The target was the competence protein ComGF from Enterococcaceae: MALSLTMGLLLFVTPFIKQVNGIWQVQKDASYLEIQIGKQQLEYEIKELTLVEVQPSQLIYKKIGADKEDKIIFDLYKDTLRKQPGFHPIIVGLKTANFIEHDRMIEMNLETEKGERYVYFLQK

The starting design was a 67-residue minibinder: MSSSSSSAASEAARRRAQIALFEKFLDLEEEAAASGDERLARALYKLQSVLSDQREFDRLLDEILSQ

The site on the target combined a largely hydrophobic helix (Phe12, Pro15, Phe16, Val20), a more polar stretch (Asp29, Tyr32, Gln36, Lys39), and strands carrying Met105 and Arg117 through Gln123, with Arg104 in an adjoining loop. All structures and effects on binding described here were computed, and none was measured in an experiment.

In the first trial, the binder with arginine 59 changed to alanine was predicted to outbind the starting design. The original could not be placed reliably on the target, whereas the variant settled with Ala59, in its third helix, grazing the target's Gln19 and Val26. Removing a long, charged side chain may have let that helix approach. This became the running best.

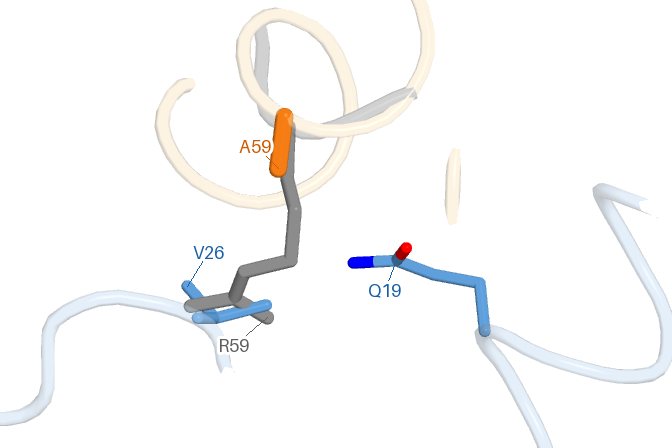
Arginine 59 to alanine near target Gln19 and Val26, with the old binder laid onto the new pose, the old side chain gray, the new one orange and target residues blue. In every panel, a dashed line is a polar contact in that particular model; the text follows the consensus of the predictions, so the two can differ.

Taken on its own, arginine 55 to tryptophan appeared to strongly disfavor predicted binding. The binder's Arg55 had formed a salt bridge with target Asp29, hydrogen-bonded to the backbone of Gln27 and Arg117, and rested against Tyr118. With tryptophan, no dependable pose remained, probably because a neutral ring could not replace that charged network.

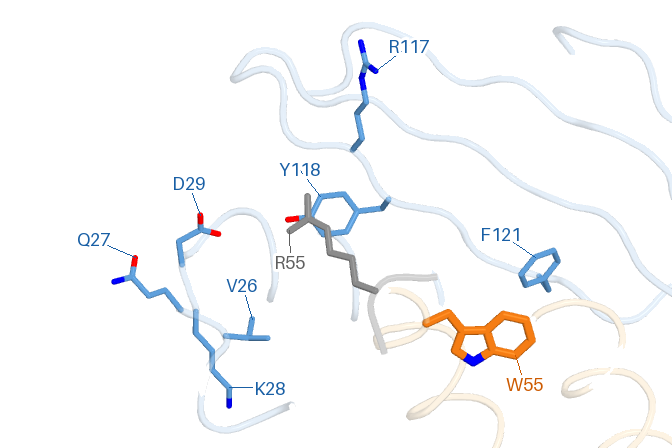
Arginine 55 to tryptophan, with target Gln27, Asp29, Arg117 and Tyr118.

Modelled binding strength for the valine 50 to phenylalanine variant seemed far lower than for the running best. Val50, in the binder's second helix, had lain against target Gln19, and the variant had no reliable placement. The larger ring may have been hard to accommodate in that arrangement.

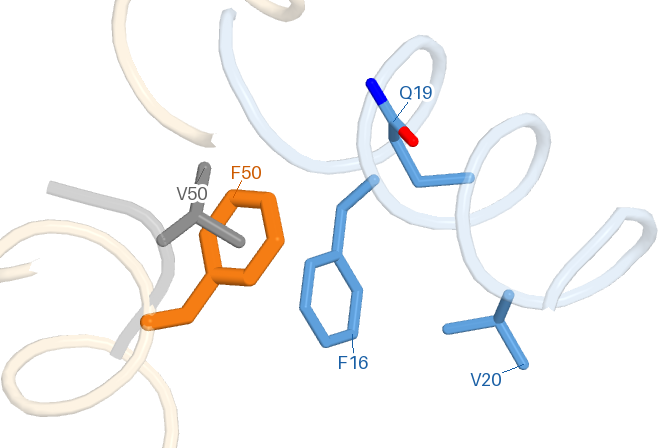
Valine 50 to phenylalanine, with target Phe16, Gln19 and Val20.

For binding to the target, glutamine 48 to lysine was predicted to be beneficial. The glutamine had no lasting partner, but the longer lysine reached from the second helix to hydrogen-bond with target Gln123. Hydrogen bonds also appeared from binder Glu23 to the backbone of target Arg104, and from binder Glu56 to target Gln36. The change was kept.

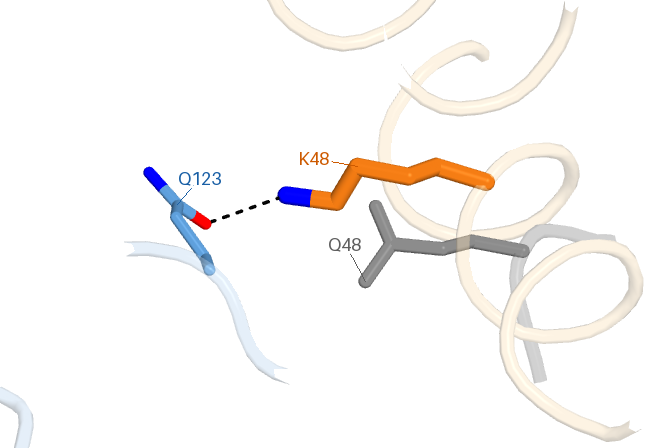
Glutamine 48 to lysine, with target Gln123.

The binder with glutamate 23 to aspartate roughly matched the running best in computed binding. Glu23, in the first helix, had hydrogen-bonded to the backbone of target Asp103 and Arg104, at the price of sitting near Asp103's negative charge. The shorter aspartate instead formed a salt bridge with Arg104, while binder Glu30 lost its own bridge to that residue. Gains and losses seemingly cancelled, and glutamate stayed.

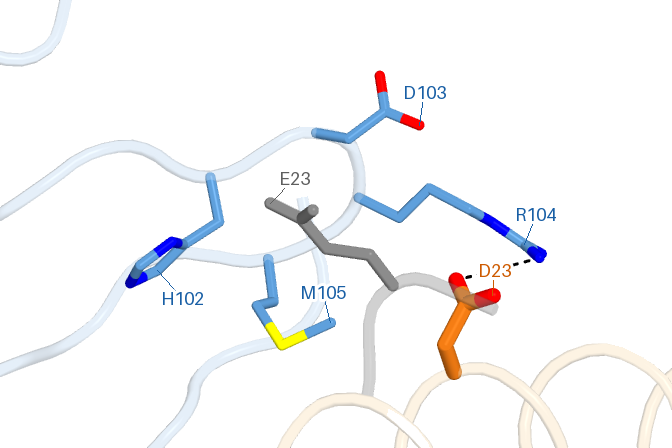
Glutamate 23 to aspartate, with target His102, Asp103, Arg104 and Met105.

Taken together, glutamate 29 to alanine and aspartate 53 to glutamate appeared to weaken modelled binding severely, leaving no trustworthy pose. Binder Glu29 had made no persistent contact, whereas Asp53, in the loop before the third helix, had hydrogen-bonded to target Tyr32 and leaned on Tyr120. That made the longer loop side chain the likelier cause, although this trial could not separate the two.

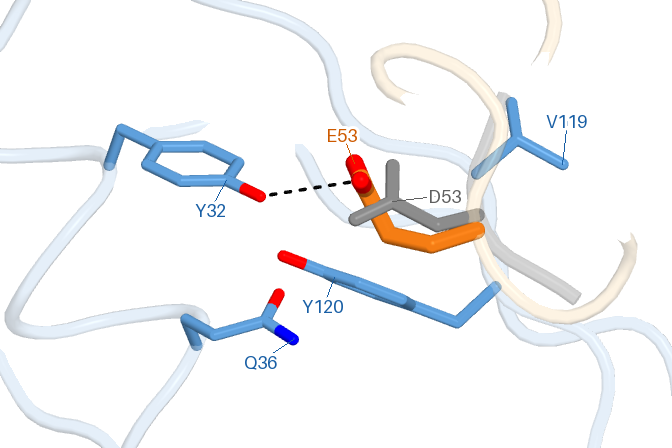
Aspartate 53 to glutamate, with target Tyr32, Gln36, Val119 and Tyr120.

With leucine 51 to tryptophan and glutamate 63 to aspartate, predicted binding strength was far lower than for the running best. Binder Leu51 had brushed target Phe121, and binder Glu63 had formed a salt bridge with target Lys18. Neither replacement held a contact. The binder shifted, finding new contacts with target Val119, His102 and Lys39 while its Glu23 let go of target Arg104. Either the added bulk or the shortened acid could have been responsible.

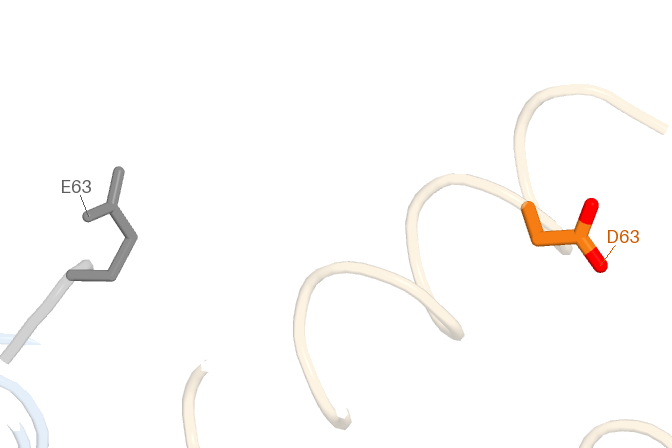
Glutamate 63 to aspartate, with the old binder laid onto the new pose and no target residue close enough to draw.

For computed binding, glutamate 63 to tryptophan was about neutral. The salt bridge to target Lys18 gave way to a glancing contact with Phe16, the pose moved, and binder Arg55 lost its hydrogen bond to the backbone of target Gln27. The Lys18 bridge therefore looked dispensable, at least with tryptophan here. The change was not kept.

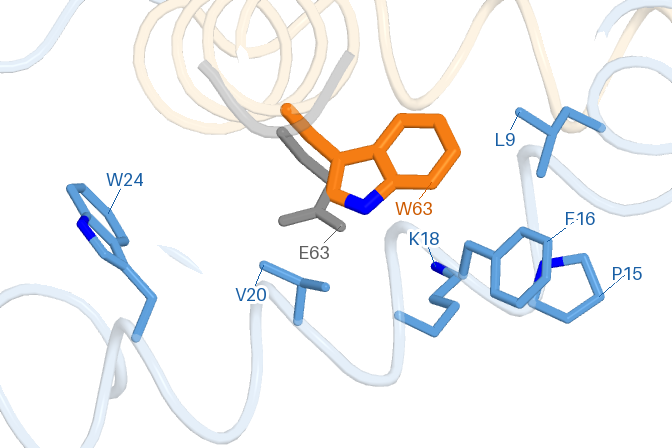
Glutamate 63 to tryptophan, with target Pro15, Phe16 and Lys18.

The binder with glutamate 56 to arginine was predicted to outbind the running best. Glu56 had hydrogen-bonded to target Tyr32 and Gln36, whereas arginine simply lay against Tyr32 in a shifted pose. Binder Arg55 also lost its bond to target Gln27. These contacts did not explain the gain, but Arg56 was carried forward.

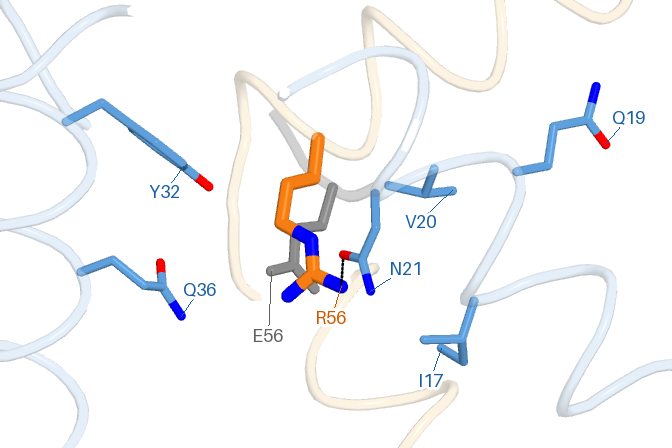
Glutamate 56 to arginine, with target Gln19, Val20, Tyr32 and Gln36.

As a group, leucine 40 to glutamine, leucine 44 to tryptophan, lysine 46 to leucine and glutamine 54 to isoleucine appeared to strongly disfavor predicted binding. Binder Leu40 had nestled against target Thr6 and Leu10, Leu44 had skimmed target Leu9, and Lys46 had no regular partner. Binder Gln54 had paired backbone to backbone with target Val119. The variant could not be positioned with confidence. Lost hydrophobic contact or disturbed backbone pairing could have contributed, but no single change could be blamed.

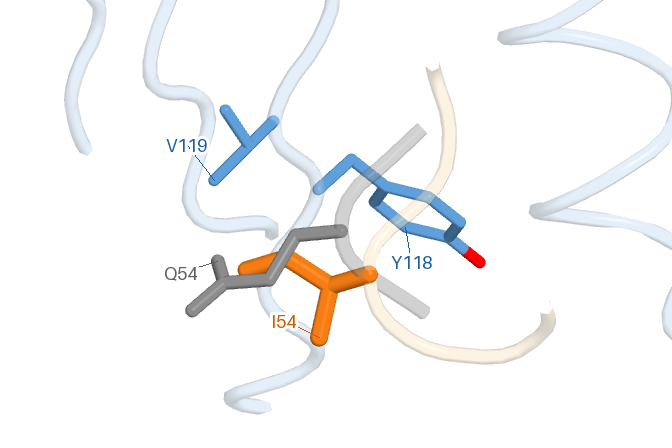
Glutamine 54 to isoleucine, with target Tyr118 and Val119.

For the variant combining phenylalanine 22 to glutamate, glutamate 29 to glycine, arginine 55 to glutamine and arginine 56 to tyrosine, modelled binding seemed far weaker than for the running best. No reliable pose survived. Binder Phe22 had covered target Met105 and Phe121, a greasy surface poorly suited to a carboxylate. Glutamine lacked the charge with which Arg55 had bridged to target Asp29, Arg56 had touched target Tyr32, and glycine tends to loosen a helix even away from the interface. Any of these might have mattered.

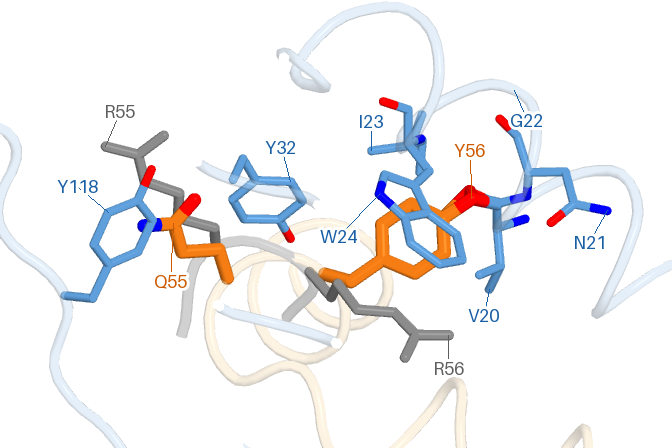
Arginine 55 to glutamine and arginine 56 to tyrosine, with target Val20, Trp24, Tyr32 and Tyr118.

For binding to the target, aspartate 53 to leucine was predicted to be highly detrimental. The aspartate had hydrogen-bonded to target Tyr32 while fitting against both Tyr32 and Tyr120. Leucine has a similar branched shape but cannot make that bond, and the binder's placement became uncertain. Together with the earlier glutamate variant, this suggested a need for both polarity and short reach.

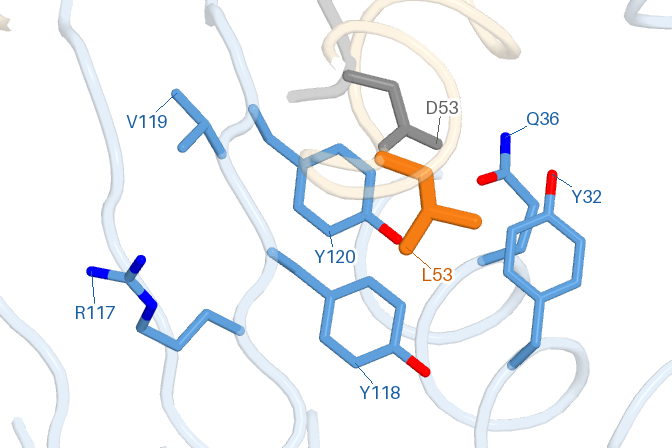
Aspartate 53 to leucine, with target Tyr32, Gln36 and Tyr120.

The binder with isoleucine 19 to arginine was expected to bind about as well as the running best. Arginine preserved this first-helix position's contacts with target Met105 and Phe121, touched His102 and formed a salt bridge with Glu107. The cost of stripping water from the charges may have offset the additions. The running best was unchanged.

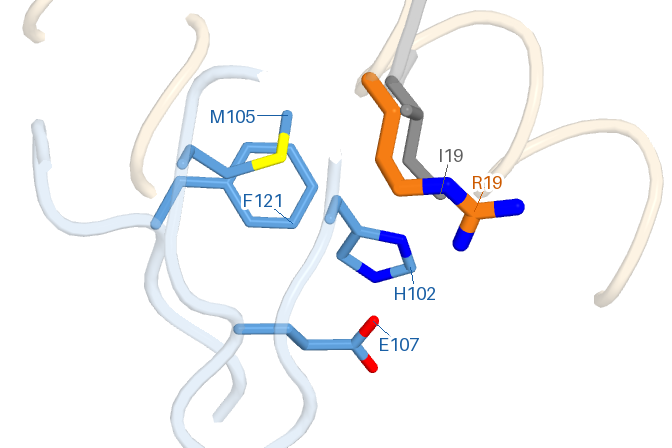
Isoleucine 19 to arginine, with target His102, Met105, Glu107 and Phe121.

Taken together, lysine 24 to alanine, alanine 43 to glutamine, leucine 60 to alanine and isoleucine 64 to valine appeared to favor computed binding. Binder positions 24 and 64 had lacked stable contacts, but Ala24 now met target Leu5, and Val64 met target Phe12 and Pro15. Position 60 moved from target Phe16 to Pro15, while position 43 lost a faint contact with target Val13. Binder Lys46 and Glu63 also gained contacts with target Val20 and Pro15, respectively. Smaller side chains may have let the helices sit closer, though none was tested alone. All four were kept.

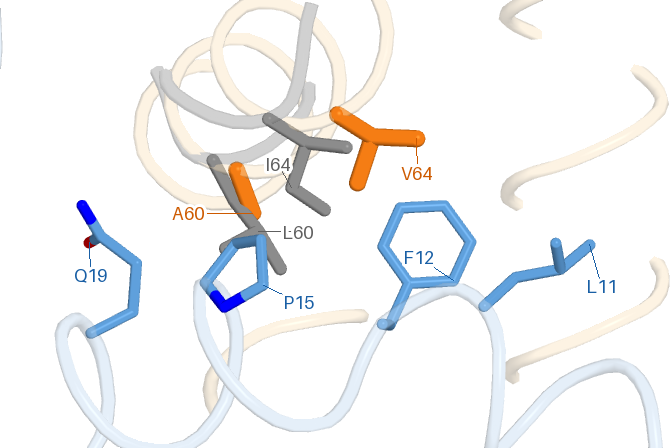
Leucine 60 to alanine and isoleucine 64 to valine near target Leu11, Phe12, Pro15 and Gln19, with the old binder laid onto the new pose.

Predicted binding strength with isoleucine 19 to arginine and leucine 26 to isoleucine seemed higher than for the running best. Arg19 again added target His102 to its contacts with Met105 and Phe121, and Ile26 lay against target Arg104 and Gln123 as leucine had. Binder Phe22 gained target Gln123 and binder Glu23 gained target Met105, while binder Glu30 lost its bridge to target Arg104. Arg19 alone had been neutral in an earlier design, so the gain could have come from Ile26, the pairing or the altered background. Both changes were carried forward.

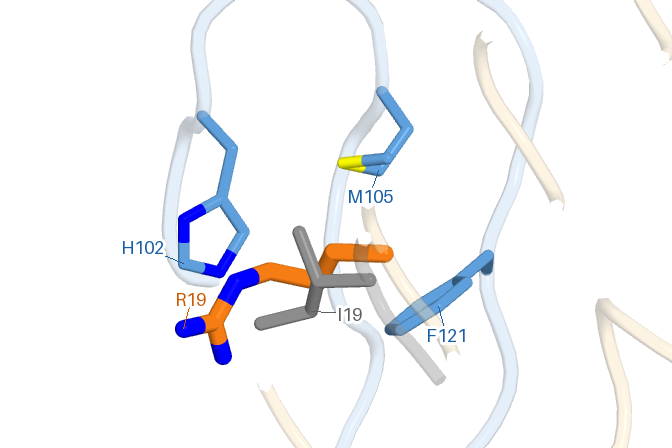
Isoleucine 19 to arginine, with target His102, Met105 and Phe121.

For modelled binding, glutamate 30 to threonine with leucine 61 to phenylalanine was about neutral. Position 30 gave up a marginal contact with target Gln123, and position 61 traded a light touch on target Phe16 for fuller contact with Phe12. Binder Arg19 lost target His102, perhaps offsetting the new aromatic contact. Neither change was retained.

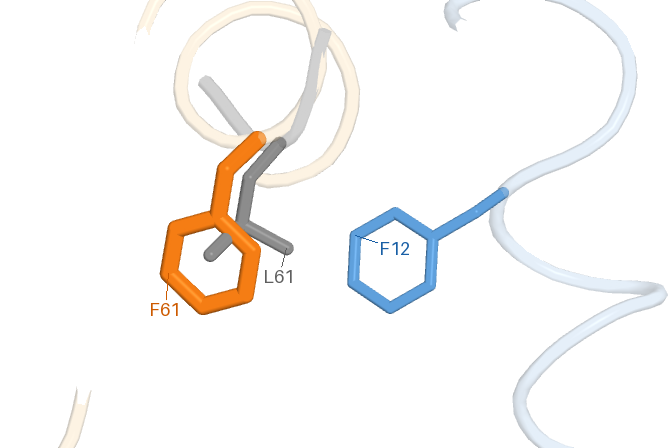
Leucine 61 to phenylalanine, with target Phe12.

The binder with phenylalanine 25 to tryptophan, leucine 51 to tyrosine, glutamine 54 to phenylalanine and arginine 56 to leucine was predicted to underperform the running best by a wide margin. Position 25 lost target Leu9, and position 51 lost target Phe12 and Phe16. Position 54 exchanged its backbone pairing with target Val119 for contact with Phe121. Arg56, which by then hydrogen-bonded to the backbone of target Gln19 and lay against Val26, gave way to a leucine that only grazed Val20 and Ile23. The pose shifted, and binder Val50 lost target Phe16 and Val20. The larger rings may have pried the surfaces apart.

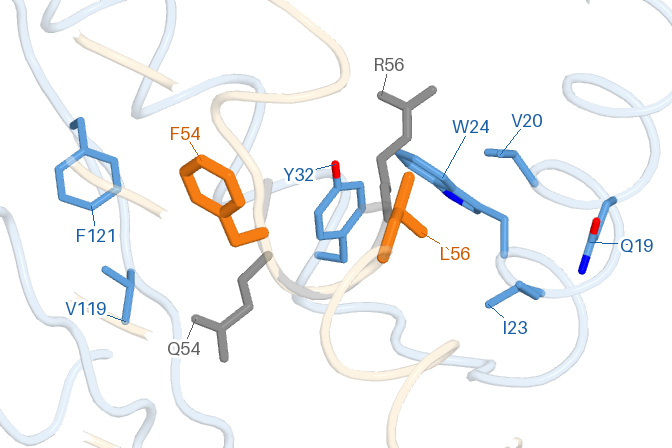
Arginine 56 to leucine and glutamine 54 to phenylalanine, with target Gln19, Val20, Ile23, Val119 and Phe121.

In combination, glutamate 23 to glutamine, lysine 46 to valine, valine 50 to phenylalanine and glutamine 54 to aspartate appeared to disfavor predicted binding. Gln23 preserved contact with target Arg104 and Met105, and Asp54 kept the backbone pairing with target Val119 while adding a hydrogen bond to it. However, position 46 lost target Val20, and Phe50 held Val20 but lost Phe16 and Gln19. In the shifted pose, binder Phe25 left target Leu9, and binder Glu63 left target Pro15 and Lys18. Losses along the target's helix apparently outweighed gains elsewhere, including a restored bridge from binder Glu30 to target Arg104.

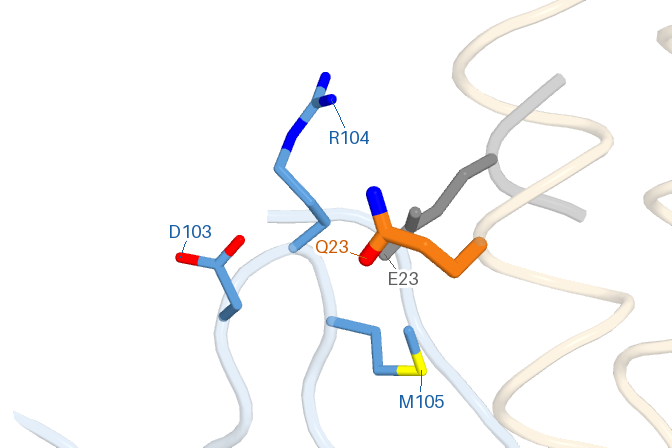
Glutamate 23 to glutamine, with target Asp103, Arg104 and Met105.

The best design overall came from the fifteenth trial and differed from the start by Arg19, Ala24, Ile26, Gln43, Lys48, Arg56, Ala59, Ala60 and Val64. It had a confidently modelled interface and far better predicted binding than the starting design.

Its sequence was: MSSSSSSAASEAARRRAQRALFEAFIDLEEEAAASGDERLARQLYKLKSVLSDQRRFDAALDEVLSQ

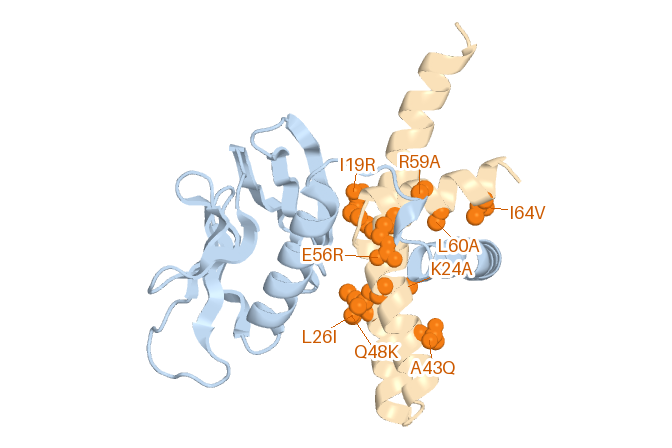
The final complex, with the target pale blue, the binder pale orange and side chains that differ from the start as orange spheres.

The predictions favored a binder anchored by its residues 52 to 55. Ser52 and Gln54 paired their backbones with target Phe121 and Val119, a short, polar Asp53 engaged target Tyr32, and a positive Arg55 bridged to target Asp29. Arginine was preferred over glutamate at binder position 56, and lysine at 48 reached target Gln123. Against the target's Met105, Phe121 and their neighbors, the favored designs presented aromatic Phe22, aliphatic position 26 and a side chain with substantial hydrocarbon surface at 19.

Along the target's hydrophobic helix, the predictions favored modest nonpolar side chains on the binder: Val50, Leu51, Ala59, Ala60 and Val64. They argued against replacing binder Asp53 or Arg55, against bulky rings at 50 and probably 51, and against assuming that an extra salt bridge would help when the surrounding fit seemed to matter more.